User: The target is the ribonuclease P protein component from Alphaproteobacteria.

Target sequence: MPARPPRLKQRREFQRVAAKGQRAARPGLVLQALPAPGQPLRVGFTTTKKLGNAVTRNRARRRLREAARLLLGDGRTAGFNLVLIGRDATATRDFETLLGDLRGALRQAGVSPAQRVAEPVR

Starting nanobody, numbered sequentially along the chain: QVKLQESGGGLVQPGGSLRLSCASSVPISSINAMGWYRQAPGKQRELVAGITGRIMTYYADSVKGRFTISRDDAKNTVFLQMNSLTTEDTAVYYCNALLYVGGKNRNYWGQGTQVTVSS

Predicted structure:
């Protein structure tokens, strides 16, 4: 079962990724991606303030967390700080389609799992 | 073994340029992220520049606009072009690679190359 990626939690971290990261927008979400070589993958989740009430915003964040777990939780992606931003459709979009949006955004931003490297010969 | 070998360091005058190289013993197309760190005397090691994938780059604010990181997959080498150098850039520069080996992400480091900016 894929694990949840470690989280970005601090406001300063979200601000840095927003200011310096590459942006990829899809109908179900916006991705911001900042390289962080030498560091593990960390993922932040947020929504715009205008995204309905607290219930709707929480649902959007939960769906984004699950999408990230499924696509990024196998441990093969590292060296990035990512922020996933919920949009109007995030809470209600067909989940397989939302996964496709995340997959496309990751590809557009150049965020890909490393190819498996053969174990070095000693 | 995965090995990183740095080269290109040396002594340079302020305003000068250097190009650091980091050669990898494995294809760099397989690497999650590569980057350059530096450590000045009495300071903590800091991330200077990074490259993930083919085009996504990161630069510390202190070097942005002056340093350029790049990669050449055919040569299995990552470069750091350093222009407009100042004495504040004096440090040992380390290459870092993050690889997915044996089911986990592992950091590999080069031995370091000295860059000294001095009149």
């Amino acid at each position: 079962m894929p694990a949840r990626p470690p989280r970005l939690k601090q406001r300063r971290e979200f601000q840095r990724v927003a200011a310096k990261g590459q942006r990829a927008a899809r109908p179900g979400l916006v991705l911001q991606a900042l390289p962080a070589p030498g560091q593990p993958l960390r993922v932040g989740f947020t929504t715009t303030k205008k995204l309905g009430n607290a219930v709707t915003r929480n649902r959007a964040r939960r769906r984004l967390r699950e999408a990230a777990r499924l696509l990024l939780g196998d441990g093969r992606t590292a060296g990035f700080n990512l922020v996933l931003i919920g949009r109007d459709a995030t809470a209600t979009r067909d989940f397989e389609t939302l996964l496709g949006d995340l997959r496309g955004a990751l590809r557009q931003a150049g965020v890909s799992p490393a190819q498996r490297v053969a174990e070095p010969v000693r | 073994q995965v090995k990183l070998q740095e080269s290109g360091g040396g002594l340079v005058q302020p305003g000068g340029s250097l190009r650091l190289s980091c050669a990898s013993s494995v294809p760099i197309s397989s690497i999650n992220a590569m980057g350059w760190y530096r450590q000045a005397p009495g300071k903590q090691r800091e991330l200077v520049a990074g490259i993930t994938g083919r085009i996504m780059t990161y630069y510390a604010d202190s070097v942005k606009g002056r340093f350029t990181i790049s990669r050449d997959d055919a040569k299995n080498t990552v470069f750091l072009q350093m222009n407009s150098l100042t004495t504040e850039d004096t440090a040992v520069y380390y290459c870092n690679a993050l690889l997915y080996v044996g089911g986990k992400n592992r950091n590999y480091w080069g031995q370091g190359t000295q860059v000294t900016v001095s009149s």

Advisor: Every structure and outcome here is a computed view of the interface, not something measured in a lab.

User: The binder's Gly102, in CDR3, only grazes the target's Glu119. Is the interaction likely to be reinforced by Gly102 to Arg?

Advisor: No, likely undermined. No reliable pose emerges. Although arginine could pair with glutamate, the loop may need glycine's flexibility, and this arginine-rich target may repel extra positive charge.

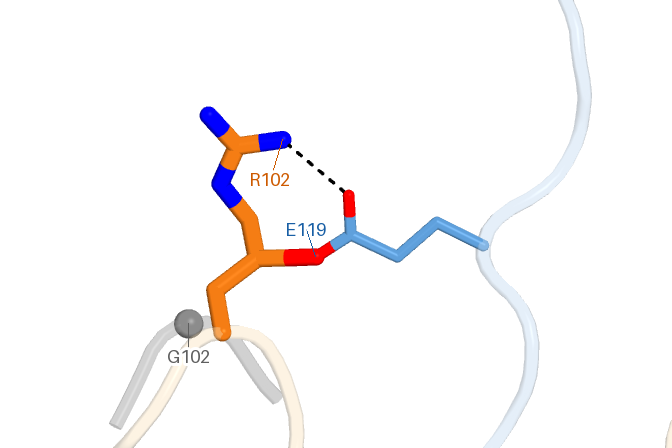
Gly102 to Arg near Glu119, with the old side chain gray, the new one orange and target residues blue. Dashes in these pictures mark polar contacts in a single prediction; only those that persist from model to model count as bonds in the text.

User: In CDR2, Thr52 rests on the target's Phe80, and Tyr58 on its Leu34 and Pro35. Does swapping Thr52 to Pro and Tyr58 to Lys weaken or strengthen the association?

Advisor: The prediction is that it weakens it, leaving the binder's placement uncertain. Proline may strain the backbone, and lysine puts a charge where a ring covered nonpolar surface, but either swap could be responsible.

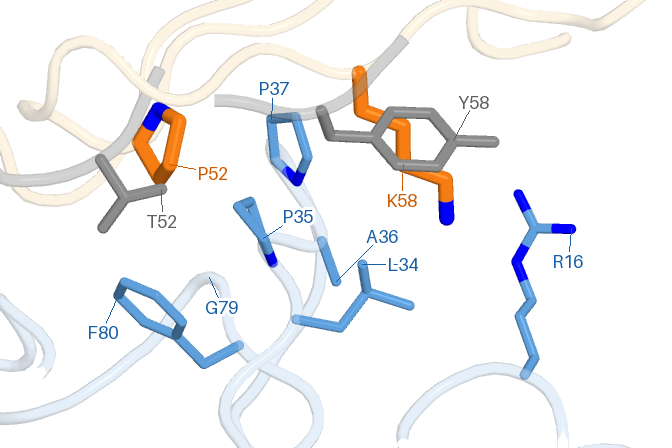
Thr52 to Pro and Tyr58 to Lys, with the target's Leu34, Pro35 and Phe80.

User: Tighter or looser binding after Thr52 to Tyr alone, at that same contact with Phe80?

Advisor: Looser, as modelled, again without a dependable pose. A ring seems a reasonable partner for Phe80, so the cause is unclear, and the result may be specific to this parent sequence.

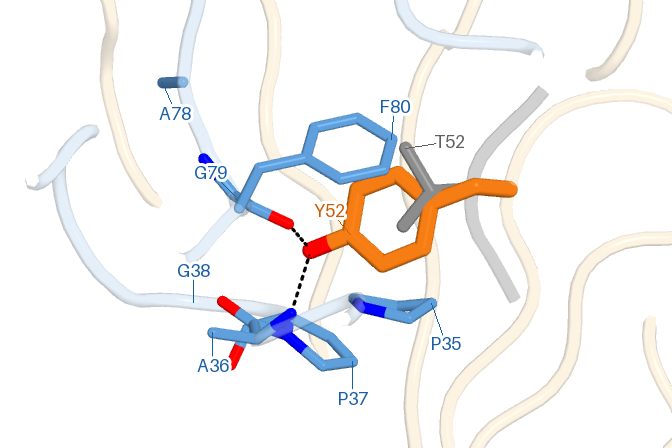
Thr52 to Tyr, with the target's Pro35, Pro37 and Phe80.

User: Asn32 in CDR1 lies against the target's Ala114. Is binding preserved in the Asn32 to Gln variant?

Advisor: Yes, essentially preserved in the prediction. Glutamine keeps Ala114 and hydrogen-bonds to the backbone of the target's Arg76, while the binder's Val26 meets the target's Val117. The longer amide's flexibility may offset its added reach. The parent sequence keeps Asn32.

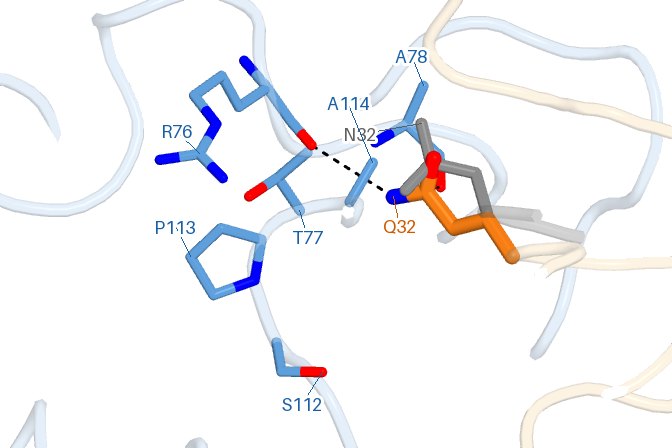
Asn32 to Gln, with the target's Arg76 and Ala114.

User: Tyr100 in CDR3 covers the target's Gly75, Arg76 and Arg116, and makes a backbone-to-backbone hydrogen bond with its Val117. Is Tyr100 to Trp likely to reinforce the interaction?

Advisor: No, it is likely left as is. Tryptophan keeps all those contacts, and the binder's Val26 again reaches Val117. Either ring can probably lie flat against glycine and arginine, so the extra size adds little. Tyr100 stays.

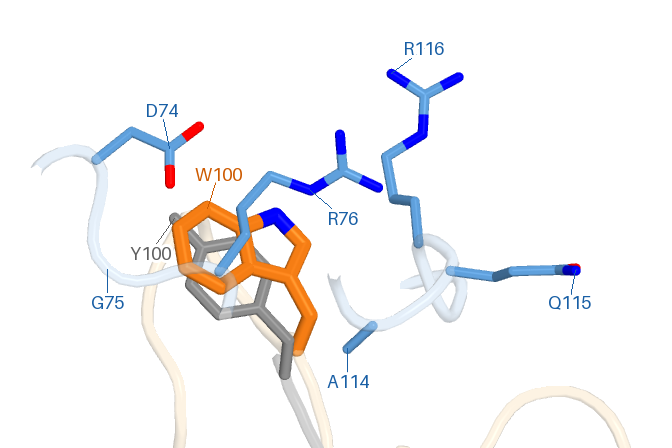
Tyr100 to Trp, with the target's Gly75, Arg76 and Arg116.

User: Does Tyr100 to Glu, beside those same arginines, weaken or strengthen the association?

Advisor: It is predicted to weaken it, and no convincing pose remains. Since tryptophan is tolerated, this position seems to need a broad ring more than a complementary charge.

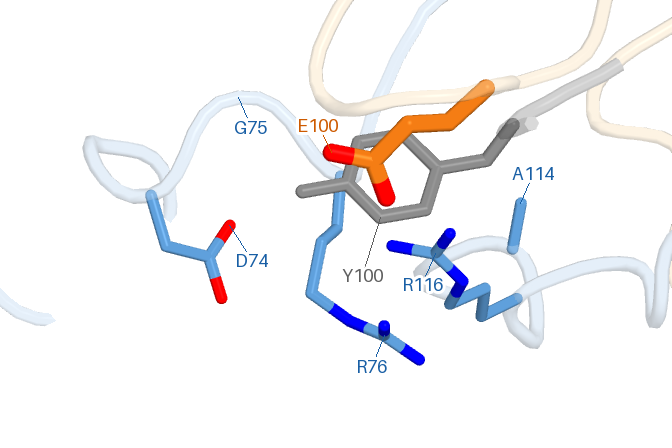
Tyr100 to Glu, with the target's Gly75, Arg76 and Arg116.

User: Leu98 in CDR3 sits on the target's Ala78. Tighter or looser after Leu98 to Tyr?

Advisor: Looser is the expectation, with no well-defined complex. The space against this small target residue may suit a compact nonpolar side chain better than a long, rigid ring.

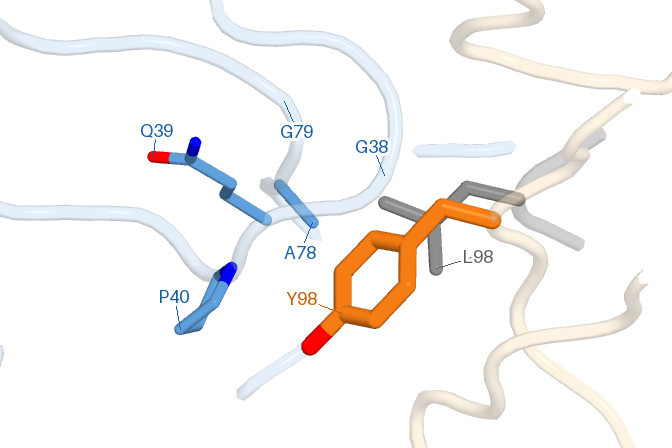
Leu98 to Tyr, with the target's Gly38 and Ala78.

User: Its neighbor Leu99 just brushes the target's Val117. Is binding preserved with Leu99 to Ala?

Advisor: Preserved and improved, by prediction, so this becomes the parent sequence. Alanine still only brushes Val117, but the binder's Val26, Tyr58 and Leu98 gain contacts with the target's Val117, Pro37 and Gly38, respectively. The binder's Asn96 loses its hydrogen bond to the Gly38 backbone. Trimming the side chain may let the loops settle differently.

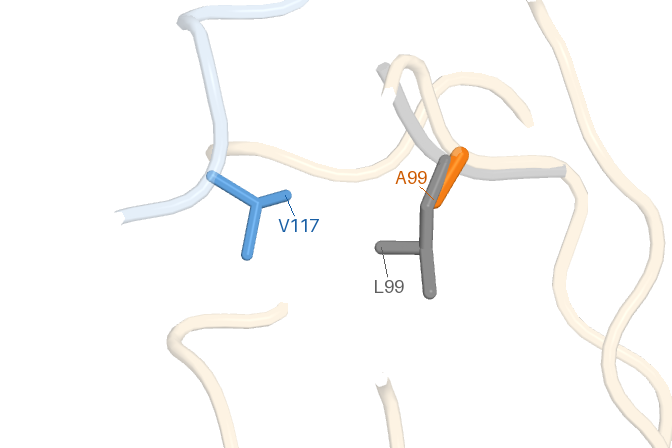
Leu99 to Ala, with the target's Val117.

User: Ile31 in CDR1 has no consistent contact with the target. Is the interaction likely to be reinforced by Ile31 to Thr?

Advisor: Yes, likely reinforced, and the swap carries forward. Threonine makes only glancing contact with the target's Ala114, which hardly explains the gain. A smaller, more polar residue may simply suit this loop.

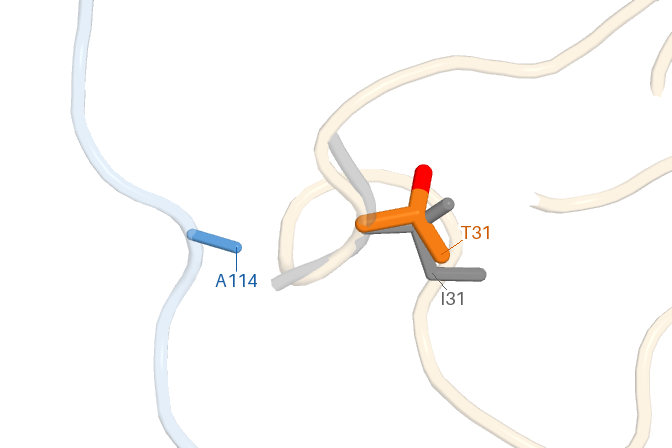
Ile31 to Thr, with the target's Ala114.

User: Next door, Ser30 shares a backbone-to-backbone hydrogen bond with the target's Gln115. Does Ser30 to Tyr weaken or strengthen the association?

Advisor: It does neither in the prediction. Tyrosine leans on Gln115, but the hydrogen bond disappears, perhaps an even trade. The parent sequence keeps Ser30.

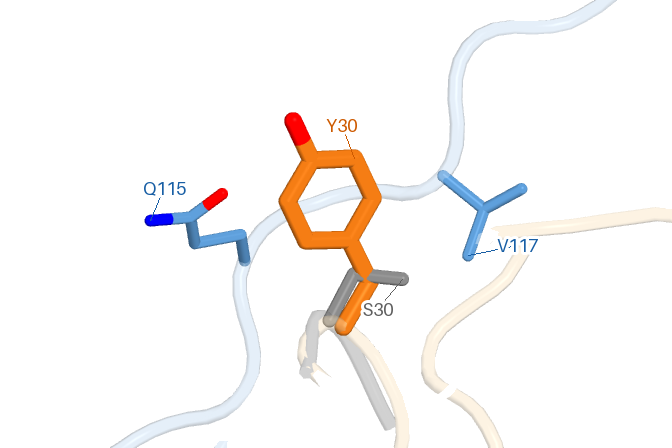
Ser30 to Tyr, with the target's Gln115 and Val117.

User: Thr52 now touches the target's Pro35, Gly79 and Phe80, while Ile55, also in CDR2, has no lasting contact. Tighter or looser after Thr52 to Phe together with Ile55 to Phe?

Advisor: Tighter, as computed, and both join the parent sequence. Phe52 lies against the target's Pro35, Pro37 and Phe80, and Phe55 against its Ala109 and Gly110. The binder's Arg54 gains hydrogen bonds to the backbone of the target's Arg107 and Gly110, while its Ala33, Tyr37 and Tyr58 lose contact with Pro37. The rings plausibly cover nonpolar surface more fully, though neither can be credited alone.

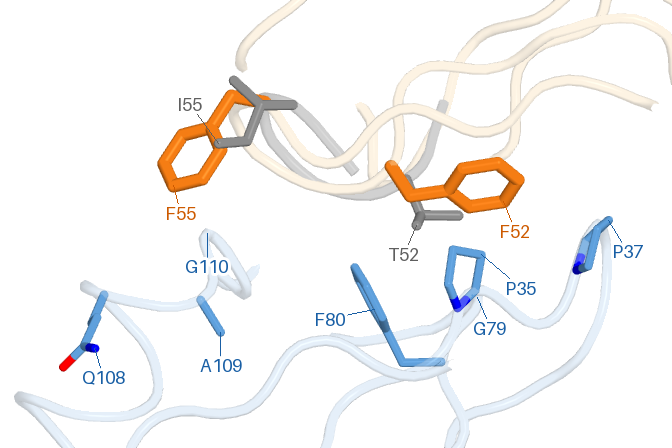
Thr52 to Phe and Ile55 to Phe, with the target's Pro35, Pro37, Phe80, Ala109 and Gly110.

User: Besides those hydrogen bonds, Arg54 rests on the target's Gly110 and Ser112. Leu98 now touches its Gly38 and Ala78. Is binding preserved with Arg54 to Tyr plus Leu98 to Gln?

Advisor: No, predicted binding is greatly reduced. Tyr54 keeps Gly110 and Ser112 and adds the target's Pro113, including a hydrogen bond to its backbone, but loses Arg107. Gln98 hydrogen-bonds to the backbone of the target's Gly38 and Gln39 but leaves Ala78, and the binder's Asn105 loses its bond to the Arg76 backbone. The new polar contacts may not repay the lost ones, although the two swaps cannot be separated.

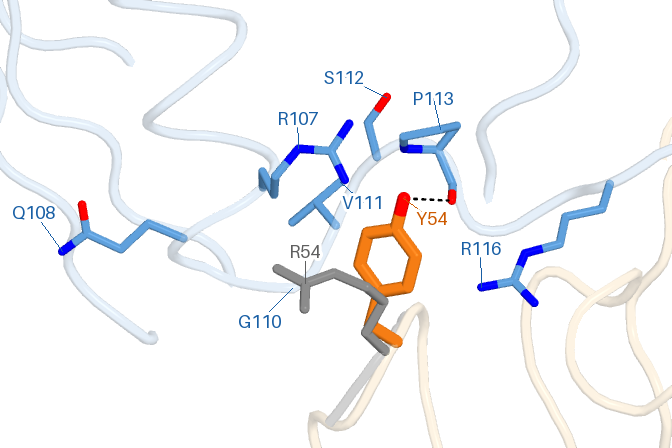
Arg54 to Tyr, with the target's Arg107, Gly110, Ser112 and Pro113.

User: Phe52 sits on the target's Pro35, Pro37 and Phe80. Is Phe52 to Tyr likely to reinforce the interaction?

Advisor: No, likely left as is, so Phe52 stays. Tyrosine touches the same residues, while the binder's Leu98 slips off Gly38. Tyrosine here is unfavorable in the starting sequence, so its effect apparently depends on the surrounding swaps.

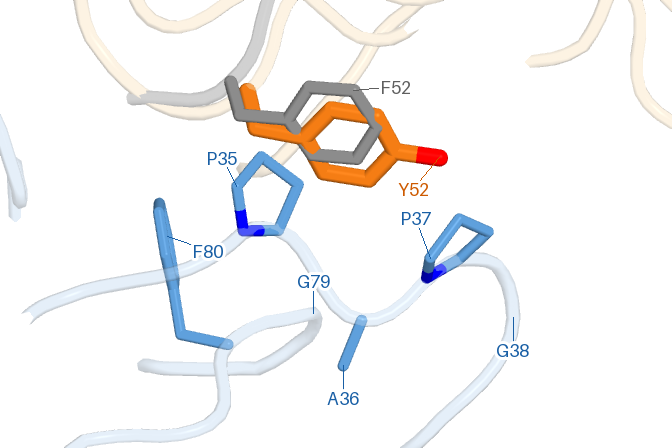
Phe52 to Tyr, with the target's Pro35, Pro37 and Phe80.

User: Ile28 in CDR1 makes no regular contact with the target. Does Ile28 to Ser weaken or strengthen the association?

Advisor: It is predicted to strengthen it, and Ser28 enters the parent sequence. Serine makes no regular contact either. The binder's Arg54 even loses its bond to the target's Arg107, and its Val101 parts from Val117, so the contacts do not explain the gain. An effect on loop shape is possible.

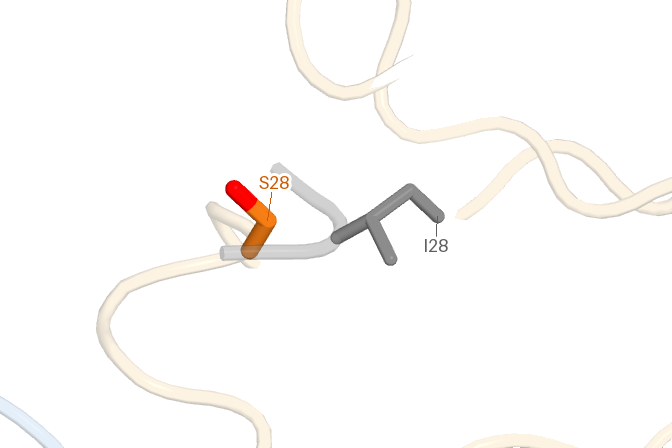
Ile28 to Ser, with no target residue near enough to be drawn.

User: With Ser28 in place, Phe52 still lies on Pro35, Pro37 and Phe80. Tighter or looser after Phe52 to Tyr now?

Advisor: Neither, really, in the prediction. Tyrosine keeps the same partners, and the binder's Arg54 regains its bond to the Arg107 backbone. The ring probably does the work, with little help from the hydroxyl. Phe52 remains.

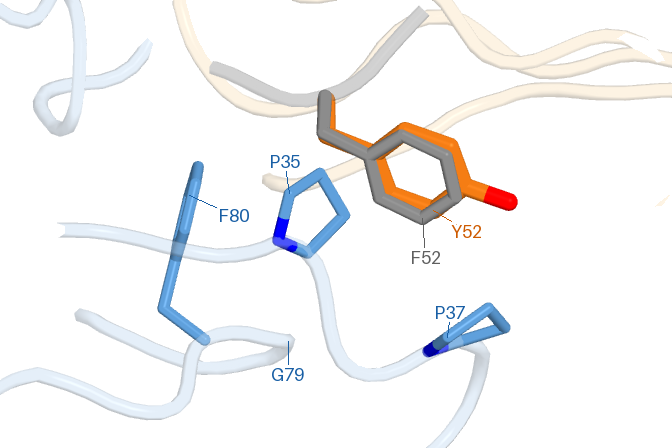
Phe52 to Tyr, with the target's Pro35, Pro37, Gly79 and Phe80.

User: Leu98 is against the target's Gly38 and Ala78. Is binding preserved in the Leu98 to Arg variant?

Advisor: No, it is expected to fall sharply, and no trustworthy pose is found. A long, charged side chain probably fits poorly against these small residues, consistent with tyrosine also being unfavorable here.

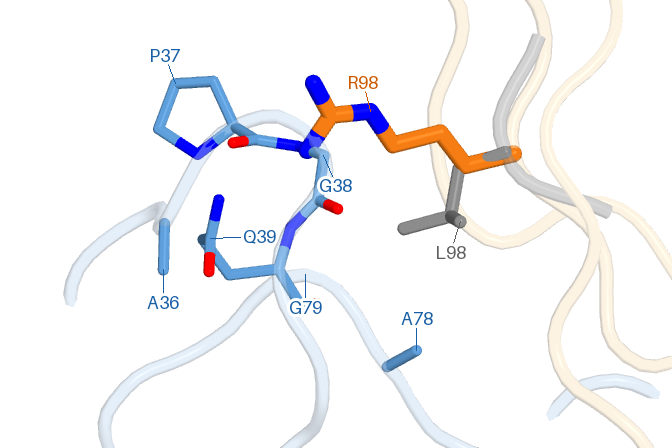
Leu98 to Arg, laid onto the earlier design's pose, with the target's Gly38 and Ala78.

User: Leu98 has those same contacts, and Tyr100 now covers the target's Gly75 and Arg76. Is the interaction likely to be reinforced by Leu98 to Asp with Tyr100 to Arg?

Advisor: No, likely undermined, and severely, with no settled pose. Aspartate brings charge to a nonpolar contact, and arginine replaces a ring with a positive charge beside Arg76. Either or both could be the cause, and the parent sequence is unchanged.

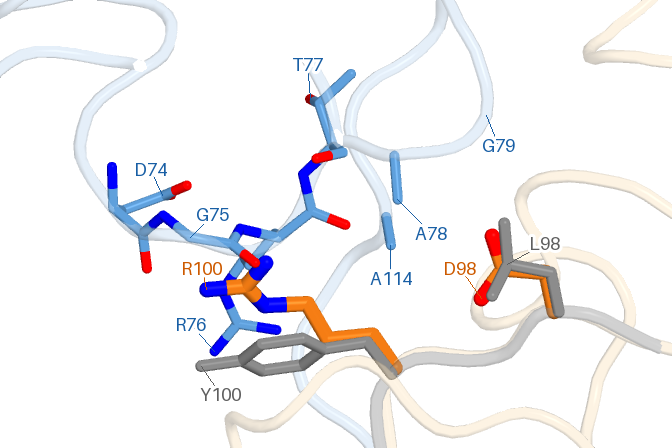
Leu98 to Asp and Tyr100 to Arg, laid onto the earlier design's pose, with the target's Gly75, Arg76 and Ala78.

User: Which design comes out best overall?

Advisor: The one combining Ile28 to Ser, Ile31 to Thr, Thr52 to Phe, Ile55 to Phe and Leu99 to Ala. It is predicted to bind far better than the start, with a confidently modelled interface.

Final sequence: QVKLQESGGGLVQPGGSLRLSCASSVPSSSTNAMGWYRQAPGKQRELVAGIFGRFMTYYADSVKGRFTISRDDAKNTVFLQMNSLTTEDTAVYYCNALAYVGGKNRNYWGQGTQVTVSS

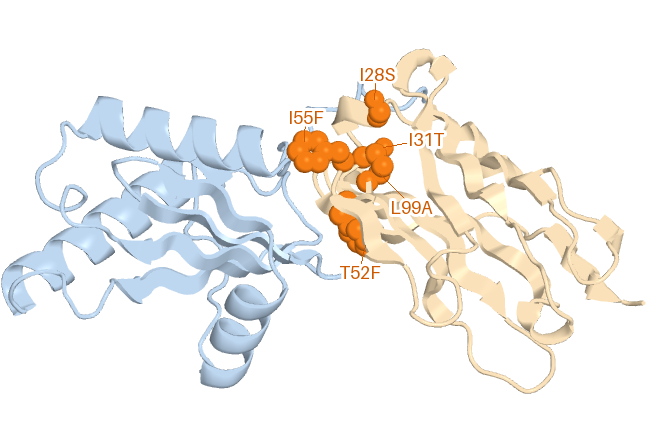
The final complex, with the target pale blue, the binder pale orange and side chains that differ from the start as orange spheres.

User: What does this target want from a binder?

Advisor: The predictions favor nonpolar cover for the target's Pro35, Pro37 and Phe80, supplied by the binder's Leu47, Phe52 and Met56, with Phe55 on the target's Ala109 and Gly110. Tyrosine serves equally at binder position 52, but only in the later designs. In CDR3, they favor leucine at 98 against the target's Gly38 and Ala78, and tyrosine or tryptophan at 100 against its Gly75 and Arg76.

The modelled hydrogen bonds go to the target's backbone. The binder's Asn32 reaches Arg76 and Ala78, its Asn105 reaches Gly75 and Arg76, its Asn107 reaches Gly38, and its Arg54 pairs backbone to backbone with Gly110. Smaller side chains are favored at binder positions 28, 31 and 99, which barely meet the target, if at all.

The predictions argue against arginine or tyrosine at 98, glutamate at 100 and arginine at 102. Every variant that introduces a charged side chain fares worse, even where an opposite charge lies nearby on the target.